The target is a DUF3768 domain-containing protein from Geothrix.

Target sequence: MVMITRAGIQNERWRRLLSQEHPVSPLYARLYVTRGVHHHPRGYEALRWLLTCPTQTDDGINPWGDCDMLKVVLDGDTFYLKVDCYARSWGPNEASEDPANDEMTTRVYTCMLAGEY

Starting nanobody, numbered sequentially along its chain: QVQLVESGGGLVQAGDSLTLSCAASGRIYTIKAMGWFRQHPGKEREFVASIIWRVGITYYADSVKGRFTISRDDVKNMVYLQMNSLKPEDTAVYYCAASALSPNNDDPEWYKYWGQGTQVTVSS

The two are predicted to dock like this:
């Protein structure tokens, strides 16, 4: 069992906020769904589960406790929810210098099929 | 914050095999993807192969698919490029690259960390 990092705590907090019906400021967190998930018969079921499931601390998918990747298998298809923590400048290779600091971080959540990765 | 060091380059004959290694050090826990790019004389860097660290999913340029294999060693924090059936066209400087984001795998702009490069020369 891997201990959750400070960045992992925020990744989990914003994941849960994205699952709620209230709008989330795109400055803090954004959610994208790939074409494969959109067209999959159970794609939105997988998305709902990935946004609402308990924290996954498995060292195979989450070895450093950052909680930046979750998975579910439905009908033999693997779905991922991944998180990228961007700096507010938002550009190629512009990762946040402190992902635990929400004021300098834009979190981008992407739901995708494993084969789309 | 992350340093990458390539090794294993050299001069080989067409048809030979060669393994490149890339050692990562520093804040390695921030790495989400690693890959190999190569640069032919007078040309821009081109994508060769990449691996998504968490899940081990790999990608290859069409020109190397079936001949090259990227792999990782989680314990040693190493990435390898096994190059089989080498051709003179594979002659290039090979660079290891890494990203703290989930990059567009074939776009070097999305990789923040780069090694110094290792020369691979394939003679006919």
């Amino acid at each position: 069992m891997v201990m959750i990092t400070r960045a992992g705590i925020q990744n989990e907090r914003w994941r849960r906020l994205l699952s709620q019906e209230h709008p989330v400021s795109p400055l803090y967190a954004r959610l994208y769904v790939t074409r494969g998930v959109h067209h999959h018969p159970r794609g939105y079921e997988a998305l709902r589960w990935l946004l609402t499931c308990p924290t996954q601390t498995d060292d195979g998918i989450n070895p450093w406790g950052d909680c930046d990747m979750l998975k579910v298998v439905l009908d033999g298809d693997t779905f991922y929810l991944k998180v990228d923590c961007y700096a507010r400048s938002w550009g190629p290779n512009e990762a946040s210098e402190d992902p635990a600091n929400d004021e300098m971080t834009t979190r981008v959540y992407t739901c995708m099929l494993a084969g789309e990765y | 914050q992350v340093q990458l060091v390539e090794s294993g380059g050299g001069l080989v004959q067409a048809g030979d095999s060669l393994t490149l290694s890339c050692a990562a050090s520093g804040r390695i826990y921030t790495i989400k993807a690693m890959g190999w790019f190569r640069q032919h004389p007078g040309k821009e860097r081109e994508f060769v192969a990449s691996i998504i660290w968490r899940v081990g999913i790999t990608y290859y340029a069409d020109s190397v698919k079936g001949r090259f294999t990227i792999s990782r060693d989680d314990v040693k924090n190493m990435v390898y490029l096994q190059m089989n059936s080498l051709k003179p066209e594979d002659t290039a400087v090979y660079y290891c690259a890494a990203s703290a984001l989930s990059p567009n795998n074939d776009d070097p702009e999305w990789y923040k960390y780069w090694g110094q490069g290792t020369q691979v020369t394939v003679s006919s």

All structures here are predictions, and each outcome comes from scoring the modelled interface, not from measurement.

What does R54K/S102V do to the starting nanobody? R54 in CDR2 lies against target P63 and W64 and forms salt bridges with D66 and D68, while S102 in CDR3 hydrogen-bonds to target K82 and D84.

Result: This mutant is expected to be a far weaker binder and cannot be placed reliably on the target. Losing arginine's guanidinium group, serine's hydroxyl or both may be responsible. The start remains the working design.

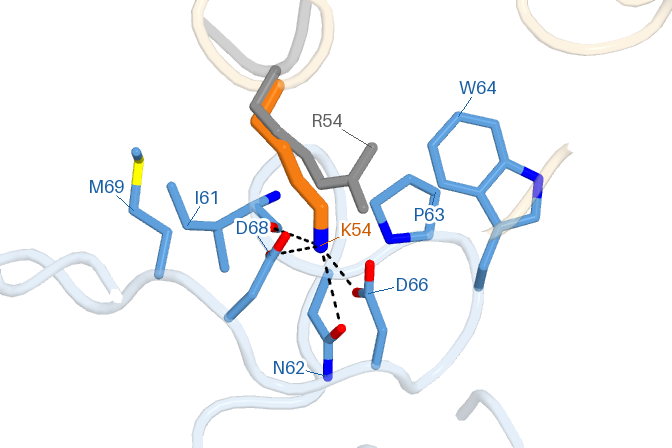
R54K near target P63, W64, D66 and D68, with the old side chain gray, the new one orange and target residues blue. In every panel, a dashed line is a polar contact in that particular model; the discussion ignores those that don't recur across predictions.

How does CDR3 respond to L101F/W110Y? Binder L101 nestles among target D84, Y86, N93, E94 and A95, and binder W110 rests on target Y86 and P92.

Result: The pair is far inferior by the score and is dropped. No dependable complex emerges, so a poor fit of either new ring is only a guess.

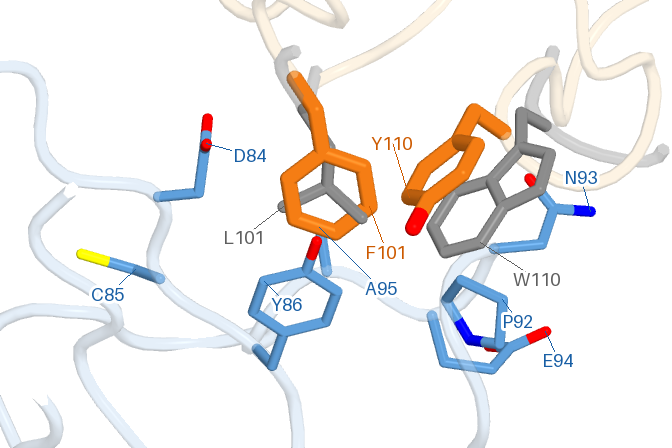
L101F/W110Y beside target D84, Y86 and P92 to A95.

What follows from Y29S/T30R in CDR1? Binder Y29 leans on target W64, while binder T30 has no lasting partner.

Result: The mutant is expected to be a stronger binder and becomes the working design. S29 still touches target W64, R30 hydrogen-bonds to the target backbone at S96, and binder R54 gains a bond to the backbone of target I61. Arginine's long reach may explain the gain, though neither mutation is tested alone.

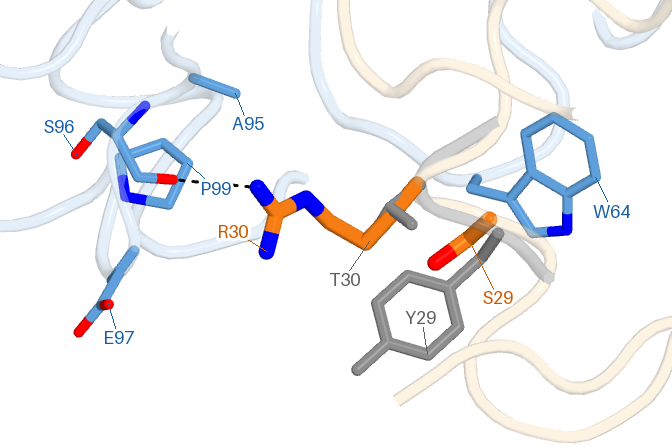
Y29S/T30R with target W64, S96, E97 and P99.

Does S29N/K32Q, also in CDR1, make a difference? S29 touches target W64, and K32 forms salt bridges with target D68 and D84 and a hydrogen bond to the V83 backbone.

Result: By the score it is about level, and the working design stays. N29 keeps the W64 contact and adds a hydrogen bond to target D66, while Q32 only hydrogen-bonds to target D68. A gain at one position may offset a loss at the other.

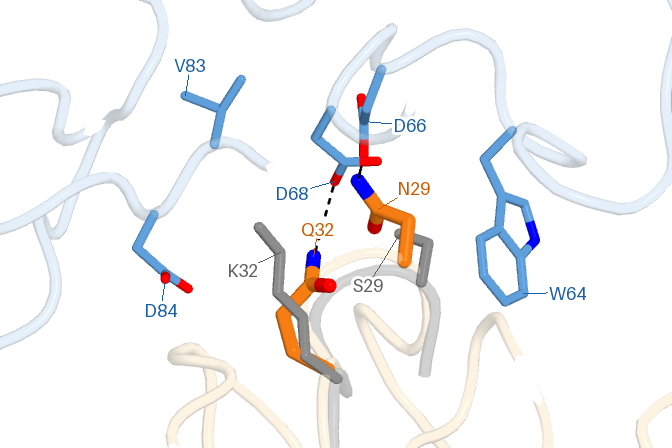
S29N/K32Q with target W64, D66, D68, V83 and D84.

What about W53L/N105P? W53 in CDR2 sits against target W64, and N105 in CDR3 makes no consistent contact.

Result: Superior by the score, this mutant becomes the working design. Neither new residue holds onto the target, and binder R54 loses its contact with target W64, so the contacts do not explain the gain. Proline might stiffen CDR3, but the two effects cannot be separated.

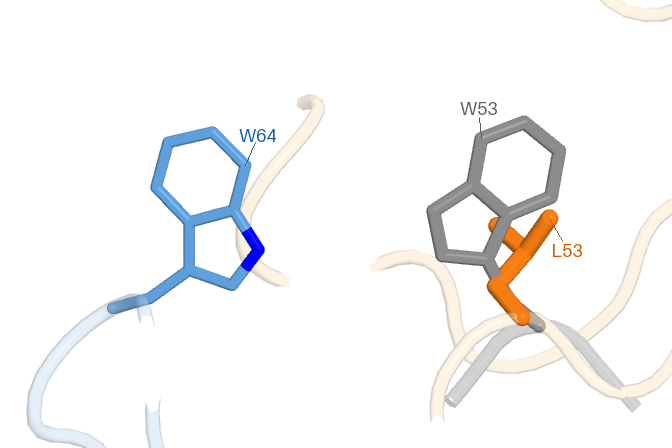
W53L beside target W64.

How does I57F/K112E fare? I57 in CDR2 touches target Y117, and K112 in CDR3 touches target N93.

Result: A weaker binder is expected, so neither mutation is kept. F57 spreads over target Y80, A114 and Y117, and E112 bonds to the backbone of target A95, but binder R30 loses a backbone bond to target E97. One possible cost is placing a negative charge near the target's acidic E94 and E97.

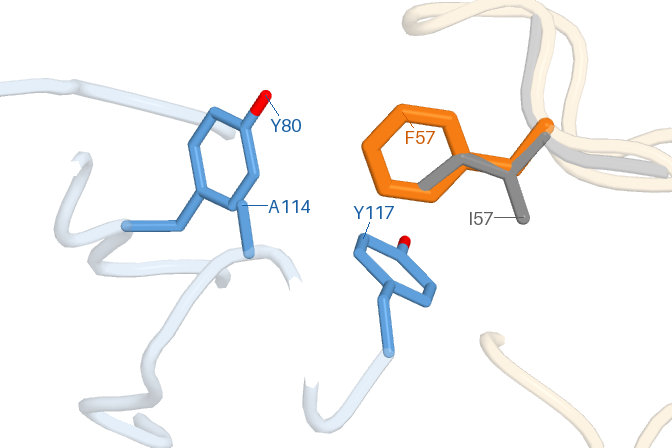
I57F among target Y80, A114 and Y117.

What does L101F do by itself? The CDR3 leucine still lies among target D84, Y86, N93, E94 and A95.

Result: It is far inferior by the score and is discarded. Phenylalanine touches the same residues and binder I28 now meets target W64, but neighboring binder S102 loses its hold on target K82 and its backbone bond to D84. The larger ring probably pushes the loop out of position.

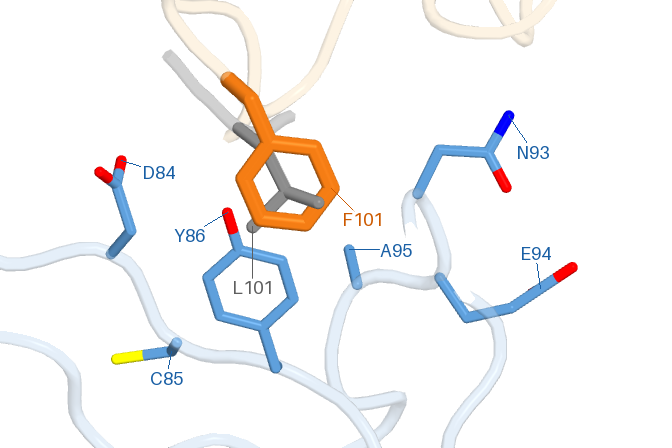
L101F with target D84, Y86 and N93 to A95.

Where does V55A/S102N lead? V55 in CDR2 contacts target M69, Y80 and Y117, and S102 in CDR3 hydrogen-bonds to target K82 and D84.

Result: The mutant is expected to be a much weaker binder and is set aside. A55 no longer reaches target M69, and N102 trades the bond to target K82 for one to Y117. Binder R30 leaves target P99, and binder R54 shifts its packing from target I61 to W64. Both reduced hydrophobic contact and altered polar geometry could contribute.

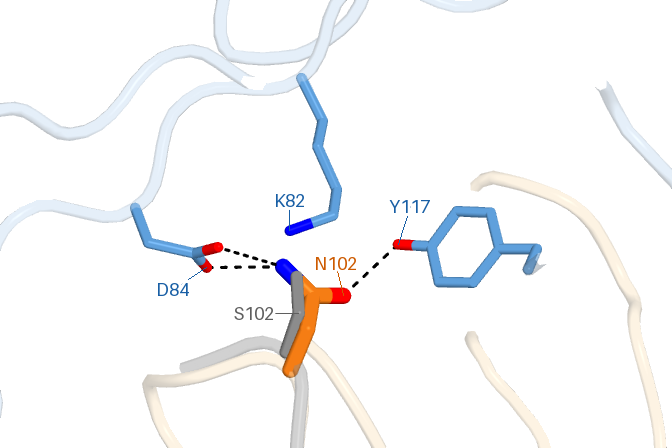
S102N with target K82, D84 and Y117.

What comes of L101I/W110F, which keeps both CDR3 positions hydrophobic? L101 contacts target D84, Y86 and N93 to A95, while W110 now rests on target Y86 and N93.

Result: The score rates it inferior, leaving the working design unchanged. I101 loses target E94, F110 loses target Y86, and binder R30 gives up its bond to target S96. An earlier branch and a smaller ring seem to fill this surface less well, though either could dominate.

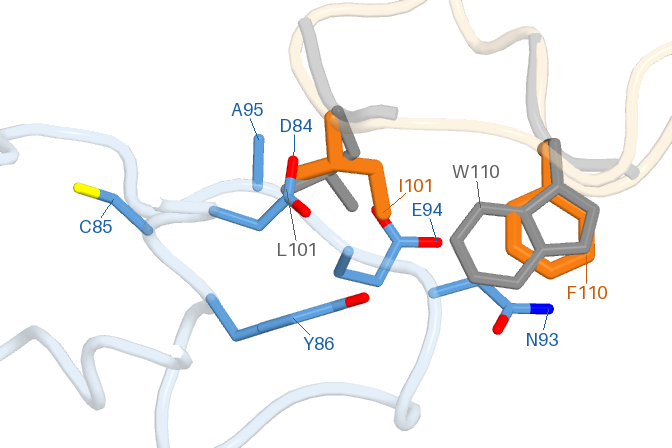
L101I/W110F near target D84, Y86, N93 and E94.

And S102N alone? The binder's serine bonds to target K82 and D84 through its hydroxyl, and to D84 through its backbone too.

Result: It is expected to be a weaker binder and is not retained. Asparagine bonds to target D84 and Y117 but merely touches K82, and binder K32 loses its salt bridge with D84. The short hydroxyl appears to suit this charged cluster better than a longer amide. The milder setback suggests that V55A added to the earlier loss.

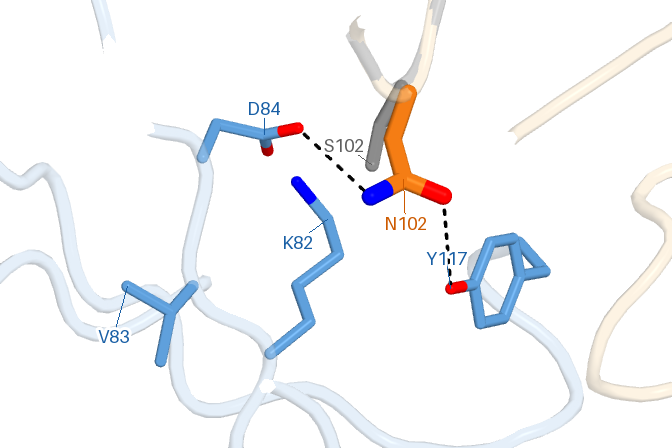
S102N beside target K82, V83, D84 and Y117.

How does L101Y compare? It puts a hydroxyl-bearing ring where the binder's leucine meets target D84, Y86 and N93 to A95.

Result: Far inferior by the score, it yields no trustworthy binding arrangement and is dropped. Together with L101F, this suggests that the site has too little room for an aromatic ring.

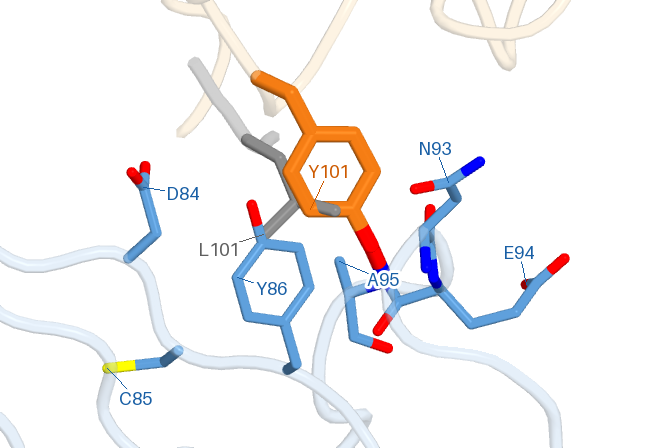
L101Y with target D84 to Y86 and N93 to A95.

What happens with R54F in CDR2? The arginine now contacts target I61, P63 and M69, bonds to the I61 backbone and forms a salt bridge with D68.

Result: The prediction is a weaker binder, so arginine stays. Phenylalanine lies against target I61, P63 and W64 but makes no polar bonds, and binder V55 loses target Y117. Packing alone apparently cannot replace arginine's charge and hydrogen bonding.

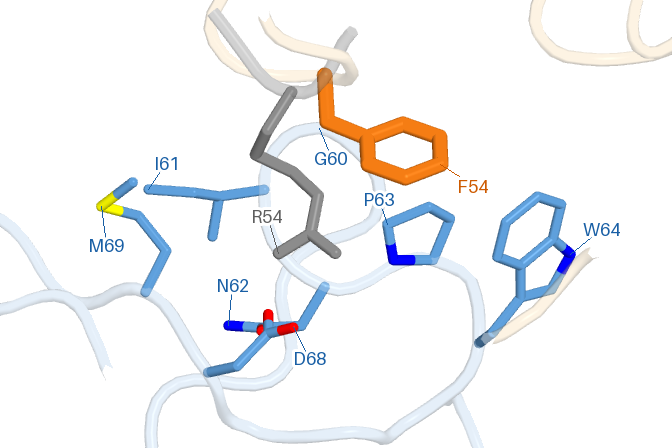
R54F near target I61, P63, W64, D68 and M69.

What is the effect of A100L in CDR3? The alanine only grazes target A95.

Result: This mutant is expected to be a stronger binder and takes over as the working design. Leucine settles against target A95, although binder R30 loses its backbone bond to target E97. The longer hydrophobic side chain probably fills space that alanine leaves empty.

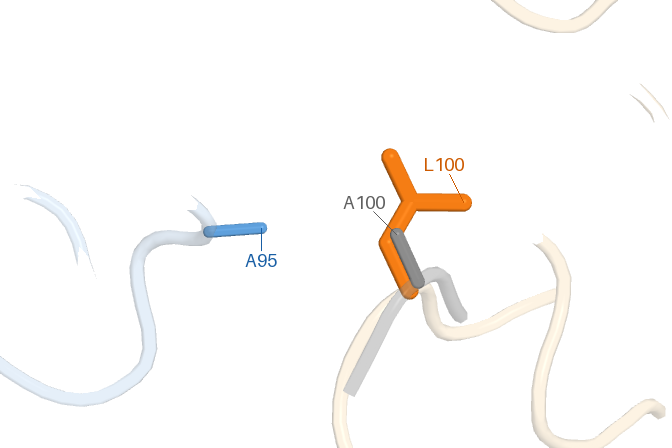
A100L beside target A95.

How does K32N/Y59P turn out? K32 in CDR1 pairs with target D68 and D84 and bonds to the V83 backbone. Y59 in CDR2 lies against target Y117 and bonds to its backbone.

Result: The score falls sharply, and this far inferior mutant is discarded. N32 has no stable contact, and P59 only brushes target Y117. Binder I57 gains target A114, but binder S29, V55 and S102 lose interactions with target W64, Y117 and K82, respectively. Lost charge pairing, lost aromatic packing or backbone strain from proline could each contribute.

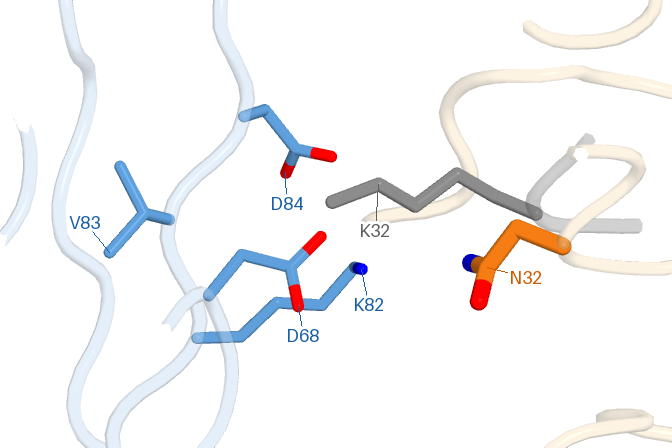
K32N with target D68, K82, V83 and D84.

Does P103I matter? This CDR3 proline has no regular contact with the target.

Result: The mutant is inferior by the score, so proline remains. Isoleucine makes no lasting contact either. Binder L101 and K112 lose packing against target E94, while binder E109 and W110 gain contacts with target N93 and P92, respectively. Proline may therefore act indirectly, by shaping the loop.

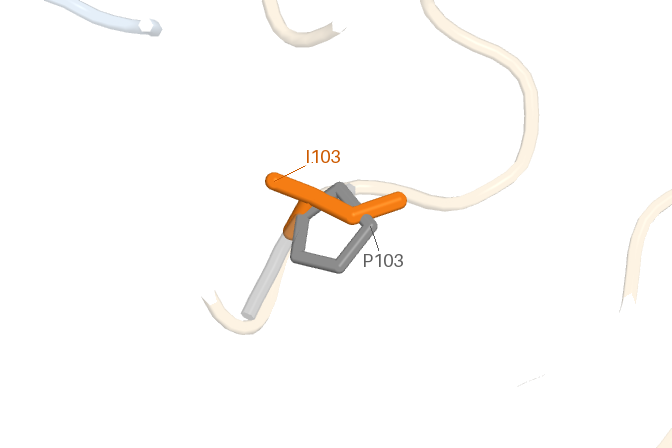
P103I, with no target residue close enough to draw.

What does R30M/Y59V bring? R30 in CDR1 bonds to the backbone of target S96 and touches P99, while Y59 in CDR2 engages target Y117 through packing and a hydrogen bond.

Result: A weaker binder is expected, and the pair is not kept. M30 retains only target P99, and V59 loses target Y117. Binder R54 also shifts from target I61 and P63 toward D66 and D68. Neither new side chain can donate a hydrogen bond to the target backbone, which plausibly explains the decline.

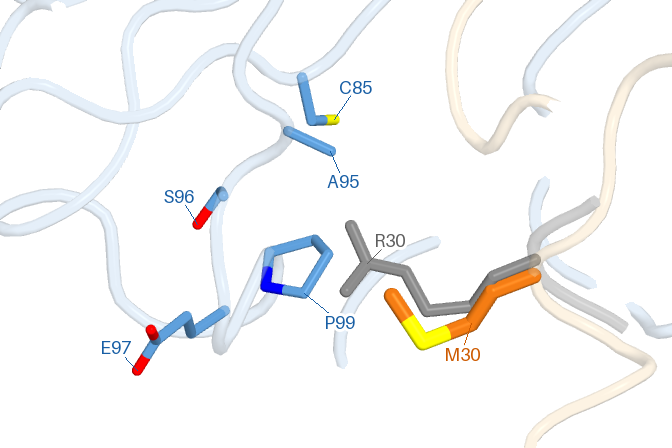
R30M near target S96, E97 and P99.

What changes with S99L in CDR3? The serine has no persistent partner on the target.

Result: Predicted binding is essentially unchanged, and the working design stands. Leucine finds no partner either, so its bulk seems to add little. Binder E109 gains a backbone bond to target N93, while binder K112 loses its packing and salt bridge with target E94.

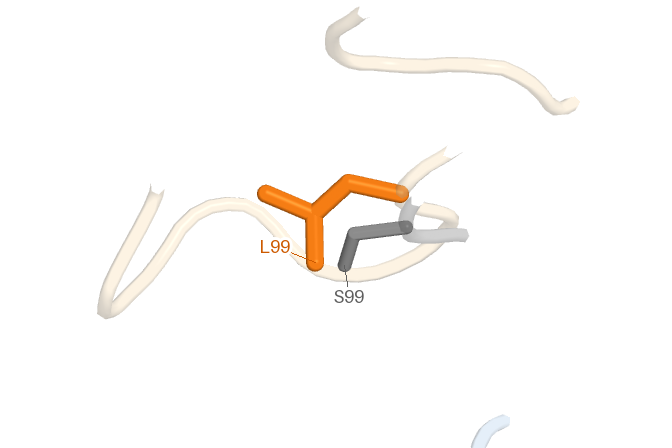
S99L, with no target residue near enough to show.

The best design overall carries Y29S/T30R/W53L/A100L/N105P and is expected to be a much stronger binder than the start.

Final sequence: QVQLVESGGGLVQAGDSLTLSCAASGRISRIKAMGWFRQHPGKEREFVASIILRVGITYYADSVKGRFTISRDDVKNMVYLQMNSLKPEDTAVYYCAASLLSPNPDDPEWYKYWGQGTQVTVSS

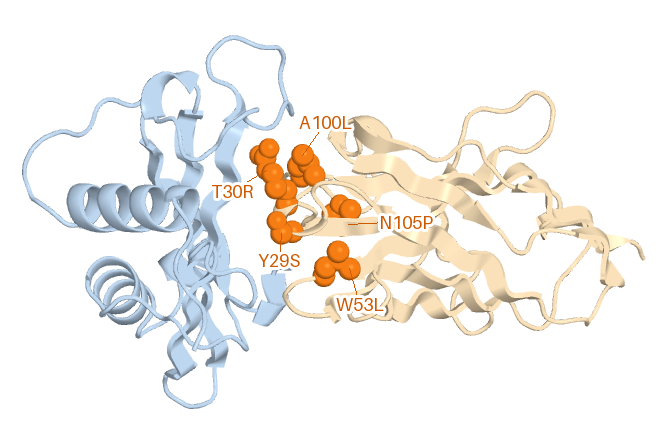
The final complex, with the target pale blue, the binder pale orange and side chains that differ from the start as orange spheres.

Against this target, the predictions favor a closely fitted CDR3. That means leucine at binder position 100 against target A95, leucine at 101 among target D84, Y86 and N93 to A95, and a small hydroxyl at 102 for target K82 and D84. The best model also keeps binder W110 on target Y86 and N93, and prolines at binder 103 and 105, though only P103 is tested alone.

They also favor long, positive side chains facing the target's acids and backbone: binder R54 for target D68 and I61 and, on evidence from paired mutations, binder R30 for target S96 and K112 for target E94. Binder K32 pairs with target D68 and D84, although glutamine is tolerated alongside S29N. Binder I52, V55, I57 and Y59 supply a hydrophobic patch around target Y117, while large aromatics at binder 29 and 53 appear dispensable.

The predictions argue against aromatic rings at binder 101, asparagine at 102, phenylalanine at 54 and isoleucine at 103. Less certainly, they also disfavor shrinking binder V55, Y59 or W110, or making position 112 acidic.